The target is a HIT family protein with the sequence: MTDCPFCQMKDTIFENELAQAFYDAYPVSEGHMLITPKRHVSSYFEMTKAERKAIEELLDLSKDNLTDKFHAEAYNIGINVGKAAGQTVFHCHVHLIPRHQGDVKNPTGGVRGVIPEKQNYR

The starting design is a 77-residue helical minibinder: NMTPEERYEYHLMWYLYYRYLYEKNRGYRQAAIAKGTPGSLRRAKRLLRIMGRIADLIEEERALVAQAAREIRRQQQ

Predicted starting complex, target first:
Amino acid sequence: MTDCPFCQMKDTIFENELAQAFYDAYPVSEGHMLITPKRHVSSYFEMTKAERKAIEELLDLSKDNLTDKFHAEAYNIGINVGKAAGQTVFHCHVHLIPRHQGDVKNPTGGVRGVIPEKQNYR
Amino acid sequence: NMTPEERYEYHLMWYLYYRYLYEKNRGYRQAAIAKGTPGSLRRAKRLLRIMGRIADLIEEERALVAQAAREIRRQQQ
């Protein structure tokens, strides 16, 4: 028995041999999804090549789903690897965050915003 | 170090899991086909590829279940 929230997911949207995709319980935008390996592994860099391919496959399905269901115009994709990068659940999870024109005032820089003062080149 | 009985249960568990996974993906595909948009039809094609790989896994596990079952019967004779 594990306390990991991602090891026994019941409400997945897509699932293949080695990966699963579901909506984030704490979305930053409507339709924010997580794609994870089924195996409990904390780091992206510890995933097998097969697991990475399985995740990529579900990313494609999930992106098309978000376009179709939420009319997403753009996406941010990110992975927090390690405590210093802000990982809080140590079961690797890929964030897929749908974006719409105007959802923030100054979106330029995108994922550079992990260091907030560096997002916009100044 | 698995006994034939343990191998039987192990591969039966995976066989049943892959059968479940196959049916789940078939449901996703049918929904995508029913929606009928260009995007949903691309998803249906991707889902078909997933189903094909899962079908191969089902067959592999079915064969291993059958092999373990034969070993159990041999030990009972």
């Amino acid at each position: 028995m594990t306390d990991c929230p991602f090891c026994q997911m019941k409400d997945t949207i897509f699932e293949n041999e080695l990966a699963q995709a579901f909506y984030d319980a704490y979305p930053v935008s409507e339709g924010h999804m997580l794609i994870t390996p089924k195996r409990h592994v904390s780091s992206y860099f510890e995933m097998t090549k097969a697991e990475r391919k399985a995740i990529e496959e579900l990313l494609d399905l999930s992106k098309d789903n978000l376009t179709d269901k939420f009319h997403a115009e753009a996406y941010n994709i990110g992975i927090n690897v390690g405590k210093a990068a802000g990982q809080t659940v140590f079961h690797c999870h890929v964030h897929l965050i749908p974006r719409h024109q105007g959802d923030v005032k100054n979106p330029t820089g995108g994922v550079r915003g992990v260091i907030p003062e560096k997002q916009n080149y100044r | 170090n698995m006994t034939p009985e343990e191998r039987y249960e192990y591969h039966l568990m995976w066989y049943l899991y892959y059968r479940y996974l196959y049916e789940k993906n078939r449901g996703y595909r049918q929904a995508a086909i029913a929606k009928g948009t260009p995007g949903s039809l691309r998803r249906a094609k991707r889902l078909l590829r997933i189903m094909g790989r899962i079908a191969d896994l089902i067959e592999e596990e079915r064969a291993l279940v059958a092999q373990a079952a034969r070993e159990i019967r041999r030990q009972q004779q």

The site on the target has two parts. One runs from Thr12 to Glu17 through a short strand, with Lys38 nearby. The other is helical, with Leu58 and Leu61 among the polar residues Glu57, Asp60, Lys63, Asp64, Asn65 and Asp68.

All structures and binding outcomes here come from computation, not experiment. Each mutant is made from the template, the best binder so far, and every substitution is in the binder.

## Mutant 1: positions 21 and 57

What Leu21 to Pro and Leu57 to Ala do together is reduce predicted binding. Neither this mutant nor the starting design can be placed reliably on the target, so contacts offer no explanation. Proline may disturb the first helix, but its effect is not isolated.

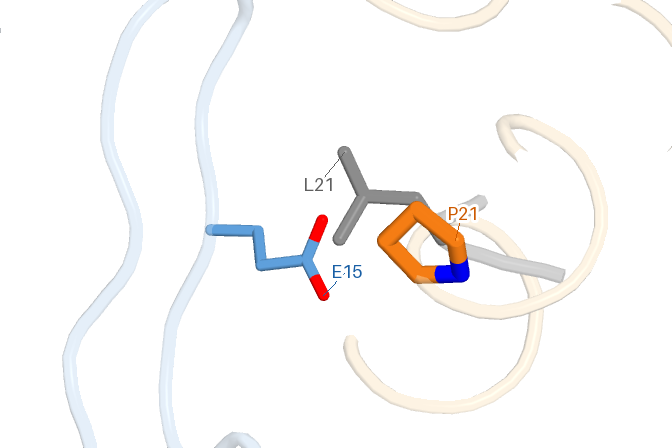
Leu21 to Pro near target Glu15, with the old binder overlaid on the new pose, the old side chain gray, the new one orange and the target blue. In every panel, a dashed line is a polar contact in that particular model; the discussion ignores those that don't recur across predictions.

## Mutant 2: positions 43 and 53

The mutant combining Arg43 to Trp with Arg53 to Lys shows weaker computed binding. Its placement remains uncertain, leaving the loss unexplained, and the starting design stays as the template.

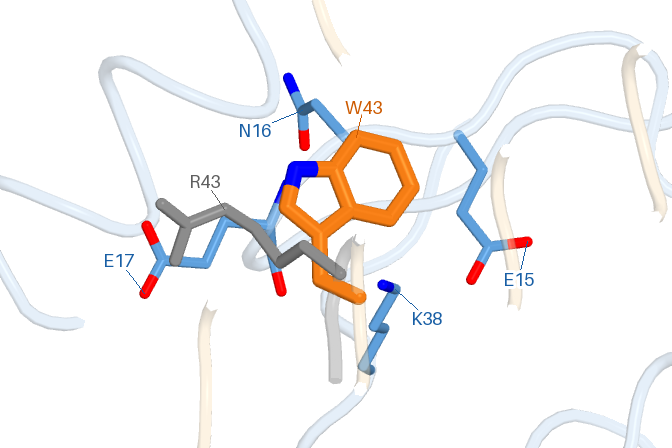
Arg43 to Trp near target Glu15, Asn16, Glu17 and Lys38, with the old binder overlaid on the new pose.

## Mutant 3: position 28

Consider Tyr28 to Gln, which is expected to worsen binding. Exchanging this aromatic ring in the first helix for a polar amide still gives no dependable arrangement to interpret.

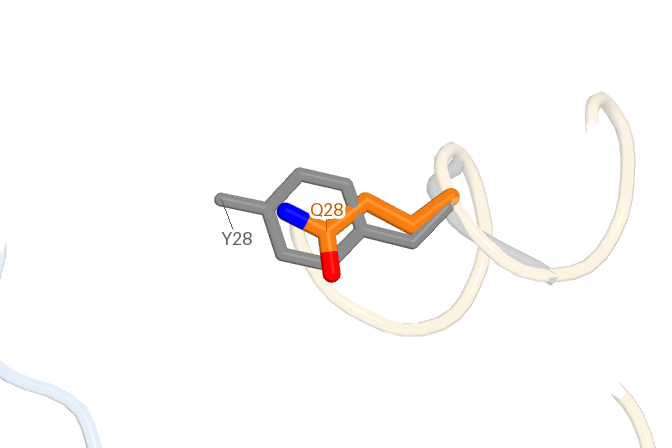
Tyr28 to Gln, with the old binder overlaid on the new pose and no target residue near enough to draw.

## Mutant 4: position 28

Tyr28 to Met, compared with the template, is predicted to enhance affinity greatly. The binder now takes a defined position, with Met28 against target Phe14. A flexible, nonpolar side chain probably suits that ring better than bulky tyrosine or polar glutamine does. This mutant becomes the template.

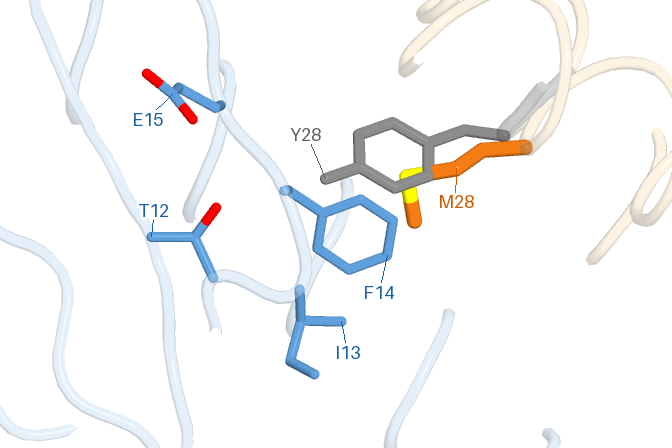
Tyr28 to Met beside target Thr12, Ile13, Phe14 and Glu15.

## Mutant 5: position 46

The modelled effect of Arg46 to Ile is improved engagement of the target. Arg46, in the second helix, touches target Leu61 and forms a salt bridge with Asp60, whereas isoleucine lies against Leu61 and Glu57. Nonpolar packing seems to outweigh the loss of that bridge and of hydrogen bonds from binder Thr37 and Arg43. Ile46 is carried forward.

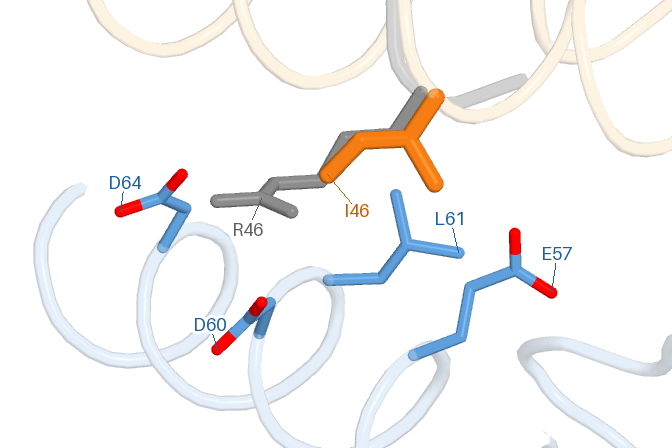
Arg46 to Ile among target Glu57, Asp60, Leu61 and Asp64.

## Mutant 6: positions 43 and 53

With Arg43 to Tyr and Arg53 to Asp, the binder is predicted to associate far less readily, and its placement becomes uncertain. In the template, Arg43 forms a salt bridge with target Asp68, and Arg53 with target Glu17 and Glu57. An aspartate facing those glutamates would plausibly be repelled, although either substitution could be responsible.

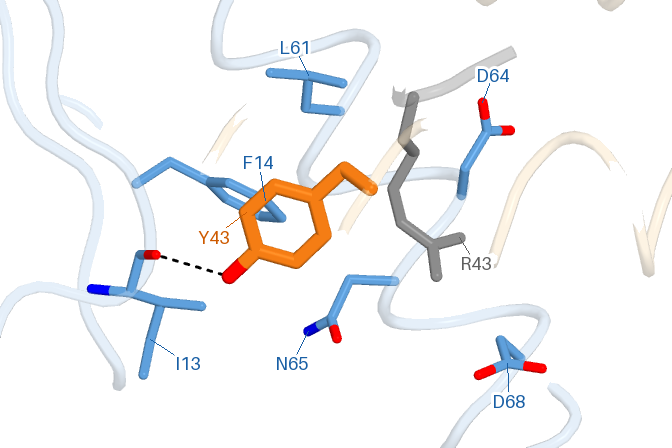
Arg43 to Tyr with target Phe14, Leu61, Asp64 and Asp68.

## Mutant 7: position 21

What Leu21 to Lys does is sharply reduce predicted binding. The leucine rests against target Glu15 and Asn16, while the lysine mutant has no reliable placement. Despite the nearby acid, this position appears to need nonpolar packing more than a complementary charge.

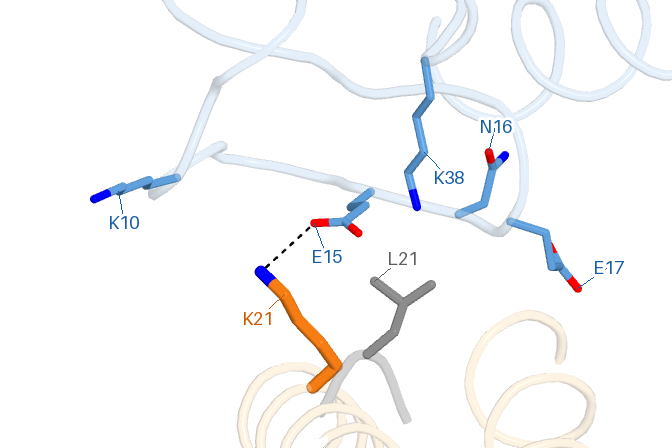
Leu21 to Lys near target Glu15, Asn16, Glu17 and Lys38.

## Mutant 8: positions 43 and 53

The mutant pairing Arg43 to Lys with Arg53 to Asn shows much weaker computed binding and no settled position on the target. Lysine keeps the charge at 43, but short, neutral asparagine cannot reproduce the salt bridges to target Glu17 and Glu57. That is a possible cause, which the pair does not isolate.

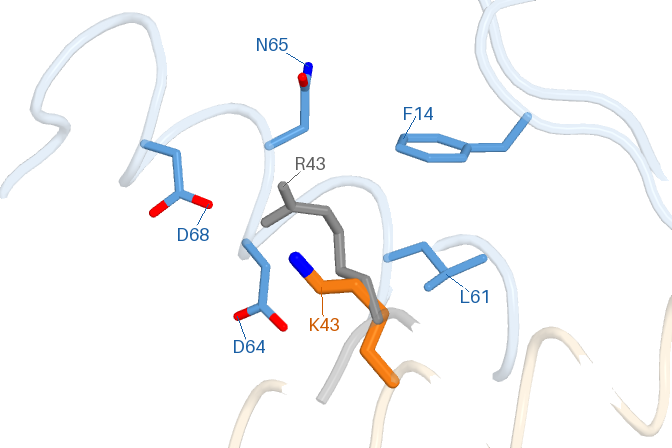
Arg43 to Lys with target Phe14, Leu61, Asp64 and Asp68.

## Mutant 9: position 39

Consider Gly39 to Glu, which is expected to leave binding about the same. Glycine, early in the second helix, only grazes target Asp64 and Asp68. Glutamate contacts both, along with target Thr67, but brings its negative charge close to Asp68. Added packing and repulsion may cancel, and the template keeps Gly39.

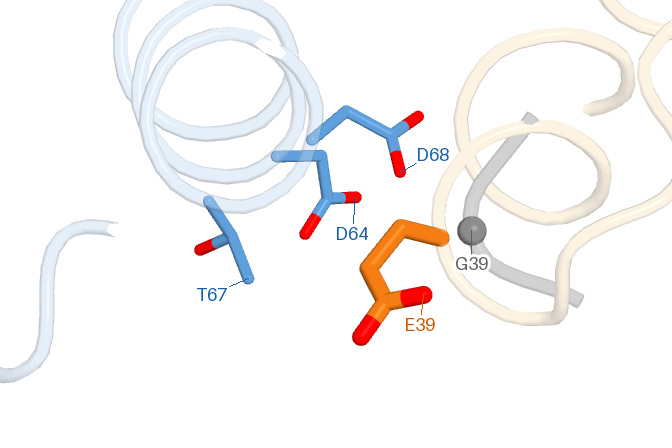
Gly39 to Glu beside target Asp64, Thr67 and Asp68.

## Mutant 10: position 50

Ile50 to Tyr is predicted to lower affinity greatly relative to the template. Isoleucine sits against target Asn16 and Glu57, spanning the two parts of the site. With tyrosine the complex is no longer well defined, suggesting that the ring is too large for this space.

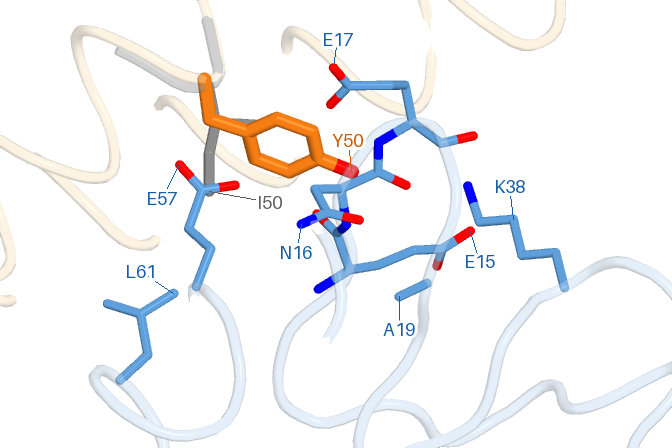
Ile50 to Tyr, overlaid on the template's pose, near target Asn16, Glu17, Glu57 and Leu61.

## Mutant 11: position 43

The modelled effect of Arg43 to Val is engagement comparable to the template's. Valine gives up the salt bridge to target Asp68, keeps contact with Leu61 and Asp64, and reaches Phe14. Binder Thr37 also regains its hydrogen bond to target Asp68. These gains apparently balance the loss, and Arg43 stays.

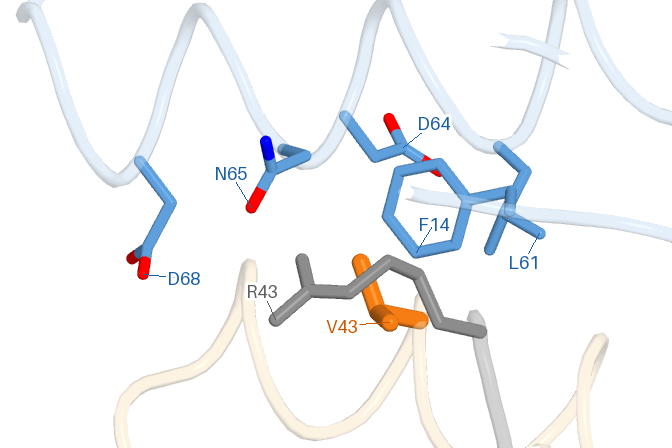
Arg43 to Val among target Phe14, Leu61, Asp64 and Asp68.

## Mutant 12: position 47

With Leu47 to Asp, the binder is expected to associate much less readily. Leu47 makes a hydrophobic contact with target Leu61, and the mutant cannot be positioned with confidence. Burying a carboxylate against a leucine, on an already acidic surface, is probably costly.

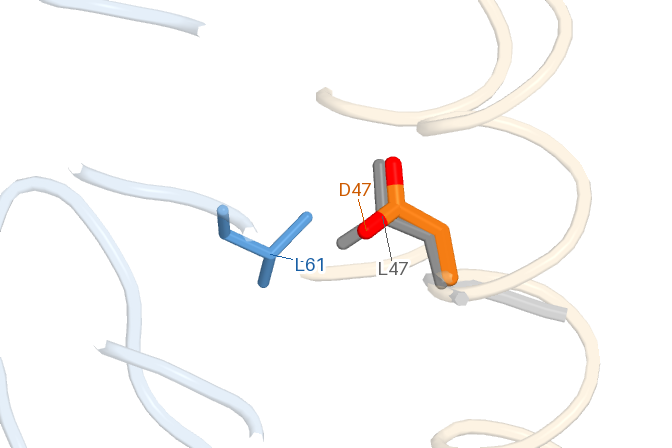
Leu47 to Asp, overlaid on the template's pose, beside target Leu61.

## Mutant 13: position 43

What Arg43 to Trp does by itself is cut predicted binding severely. Arginine's contacts with target Leu61, Asp64 and Asp68 give way to an uncertain arrangement. Since valine is tolerated here, lost charge alone is an unlikely explanation, and the bulk of the rigid indole ring is a likelier one.

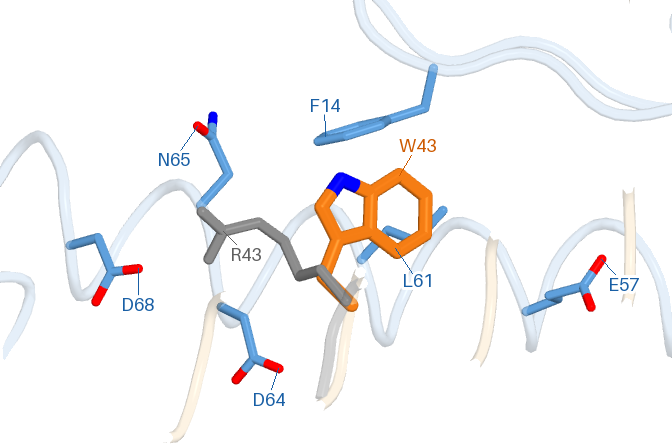
Arg43 to Trp, overlaid on the template's pose, near target Phe14, Leu61, Asp64 and Asp68.

## Mutant 14: positions 42 and 50

The mutant carrying Arg42 to Lys and Ile50 to Ser shows greatly reduced computed binding. Arg42 forms a salt bridge with target Asp64, whereas lysine finds no lasting partner. Serine only brushes target Asn16, Glu17 and Glu57, probably leaving space that isoleucine fills. Both positions lose contact, so neither takes sole blame.

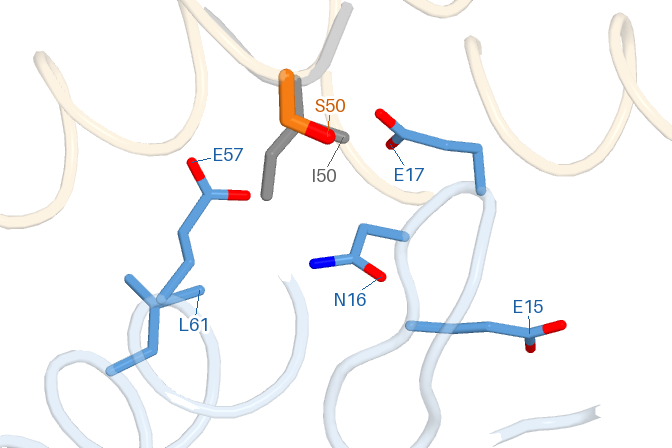
Ile50 to Ser near target Asn16, Glu17, Glu57 and Leu61.

## Mutant 15: positions 28 and 43

Consider Met28 to Leu together with Arg43 to Met, a pair expected to improve binding. Leu28 keeps the contact with target Phe14. Met43 loses the salt bridge to target Asp68 but adds Phe14 and Asn65 to its contacts with Leu61 and Asp64. Elsewhere, binder Thr37 hydrogen bonds to target Asp68, and binder Ile46 reaches target Asp60.

Fuller nonpolar coverage of Phe14 and Leu61 may explain the gain, though neither substitution is tested alone. Both enter the template.

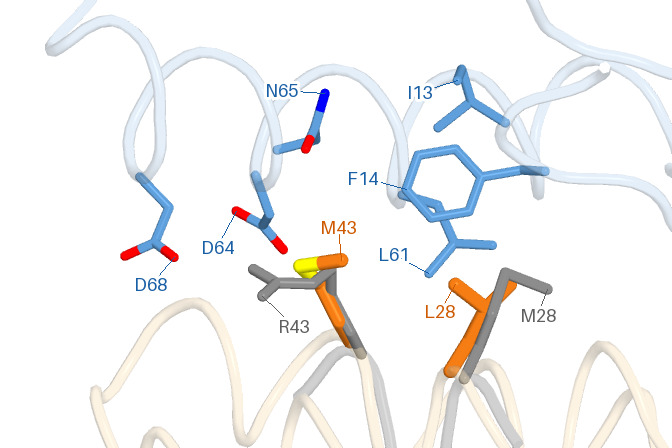
Met28 to Leu and Arg43 to Met with target Phe14, Leu61, Asp64, Asn65 and Asp68.

## Mutant 16: positions 43 and 46

Met43 to Val with Ile46 to Lys is predicted to reduce affinity far below the template's. Valine loses contact with target Asn65. Lysine still touches target Leu61 and forms salt bridges with Asp60 and Asp64, but no longer lies against Glu57. Binder Lys24 also gains a salt bridge, to target Glu15.

The contacts do not readily explain so large a loss. As with Arg46, exposed charge pairs may be a poor replacement for isoleucine's packing, but valine could contribute too.

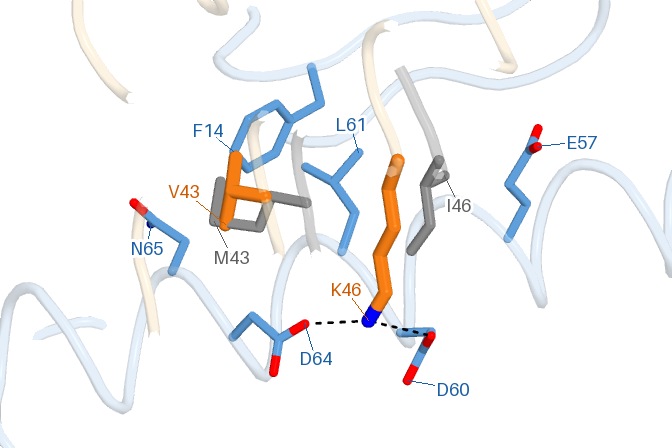
Met43 to Val and Ile46 to Lys with target Phe14, Glu57, Asp60, Leu61, Asp64 and Asn65.

## Mutant 17: position 17

The modelled effect of Tyr17 to Asp is reduced engagement. From the first helix, tyrosine hydrogen bonds to target Glu15 and Lys38. Aspartate makes no persistent contact, presumably because it is too short to reach them.

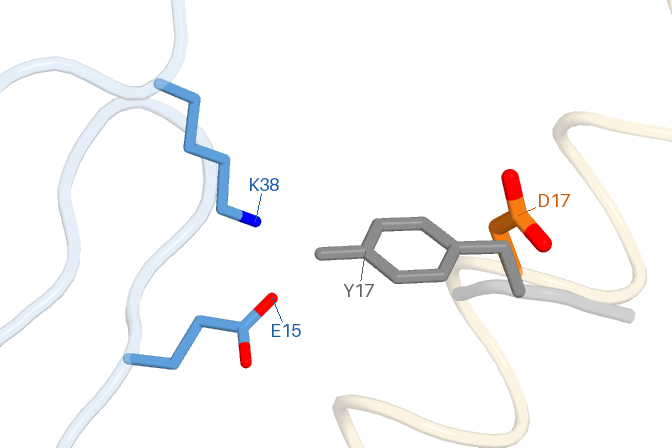
Tyr17 to Asp near target Glu15 and Lys38.

## Mutant 18: position 17

With Tyr17 to Phe, the binder is predicted to associate far less readily than the template. Removing just the hydroxyl eliminates the hydrogen bonds to target Glu15 and Lys38. The binder also shifts, so that Leu28 leaves target Phe14 and Arg53 no longer rests against target Glu17. The hydroxyl appears to help align the interface, although it is unclear why phenylalanine costs more than aspartate.

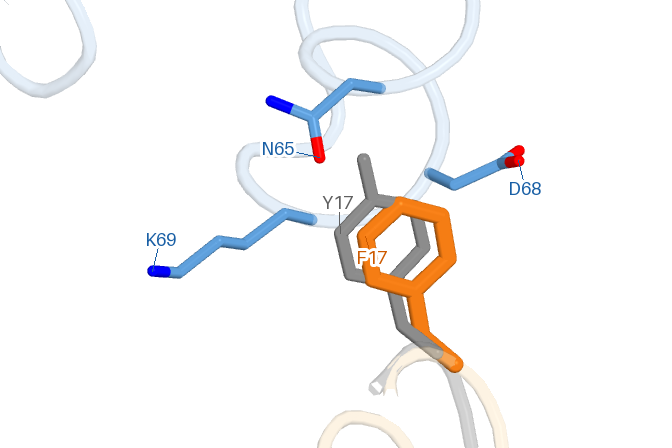
Tyr17 to Phe near target Asn65, Asp68 and Lys69, with the old binder overlaid on the new pose.

## Mutant 19: position 27

Gly27 to Ala leaves predicted binding essentially as it was. Neither residue makes sustained contact with the target. Alanine generally favors a helix more than glycine does, but no benefit is apparent here, and the template is unchanged.

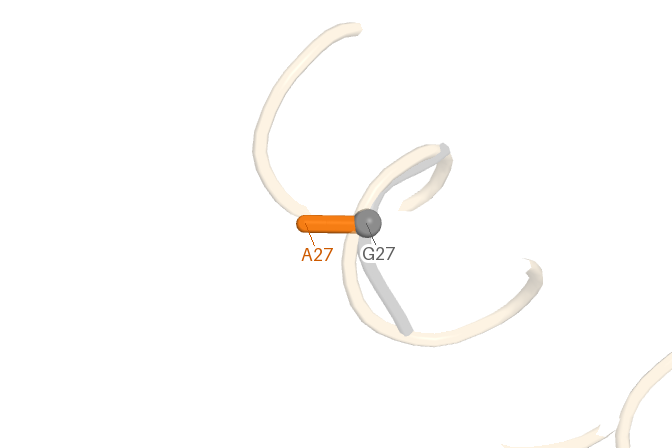
Gly27 to Ala, with no target residue near enough to draw.

## The resulting design

The best design overall is mutant 15: NMTPEERYEYHLMWYLYYRYLYEKNRGLRQAAIAKGTPGSLRMAKILLRIMGRIADLIEEERALVAQAAREIRRQQQ

It differs from the start by Tyr28 to Leu, Arg43 to Met and Arg46 to Ile. Its predicted binding is far better, and its interface is modelled with confidence.

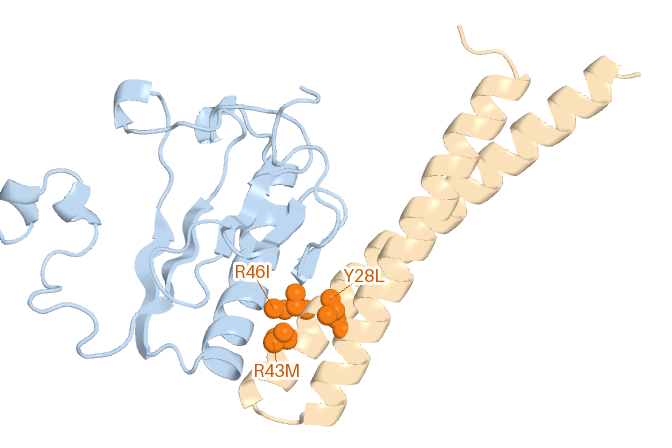
The whole final complex, with the target pale blue, the binder pale orange and the side chains that differ from the start as orange spheres.

The predictions favor a binder that covers target Phe14 and Leu61 with medium-sized nonpolar side chains, here Leu28, Met43, Ile46 and Leu47. Binder Leu21 and Ile50 extend this packing toward target Glu15, Asn16 and Glu57.

Around that center, they favor polar groups with enough reach to meet their partners. The clearest case is binder Tyr17, with its hydrogen bonds to target Glu15 and Lys38. Binder Arg53 pairs with target Glu17 and Glu57, and binder Arg42 with target Asp64, though neither arginine is varied alone. Binder Lys24 and Asn25 hydrogen bond to the target backbone, and binder Lys35 and Thr37 engage target Asp68, but their importance is untested.

The changes to avoid, by these predictions, are large aromatic rings at binder positions 28, 43 and 50, glutamine at 28, charged residues in place of the nonpolar ones at 21, 46 and 47, and loss of the tyrosine hydroxyl at 17. Acidic as the site is, the models favor close nonpolar packing at its center, with positive charge kept to the rim.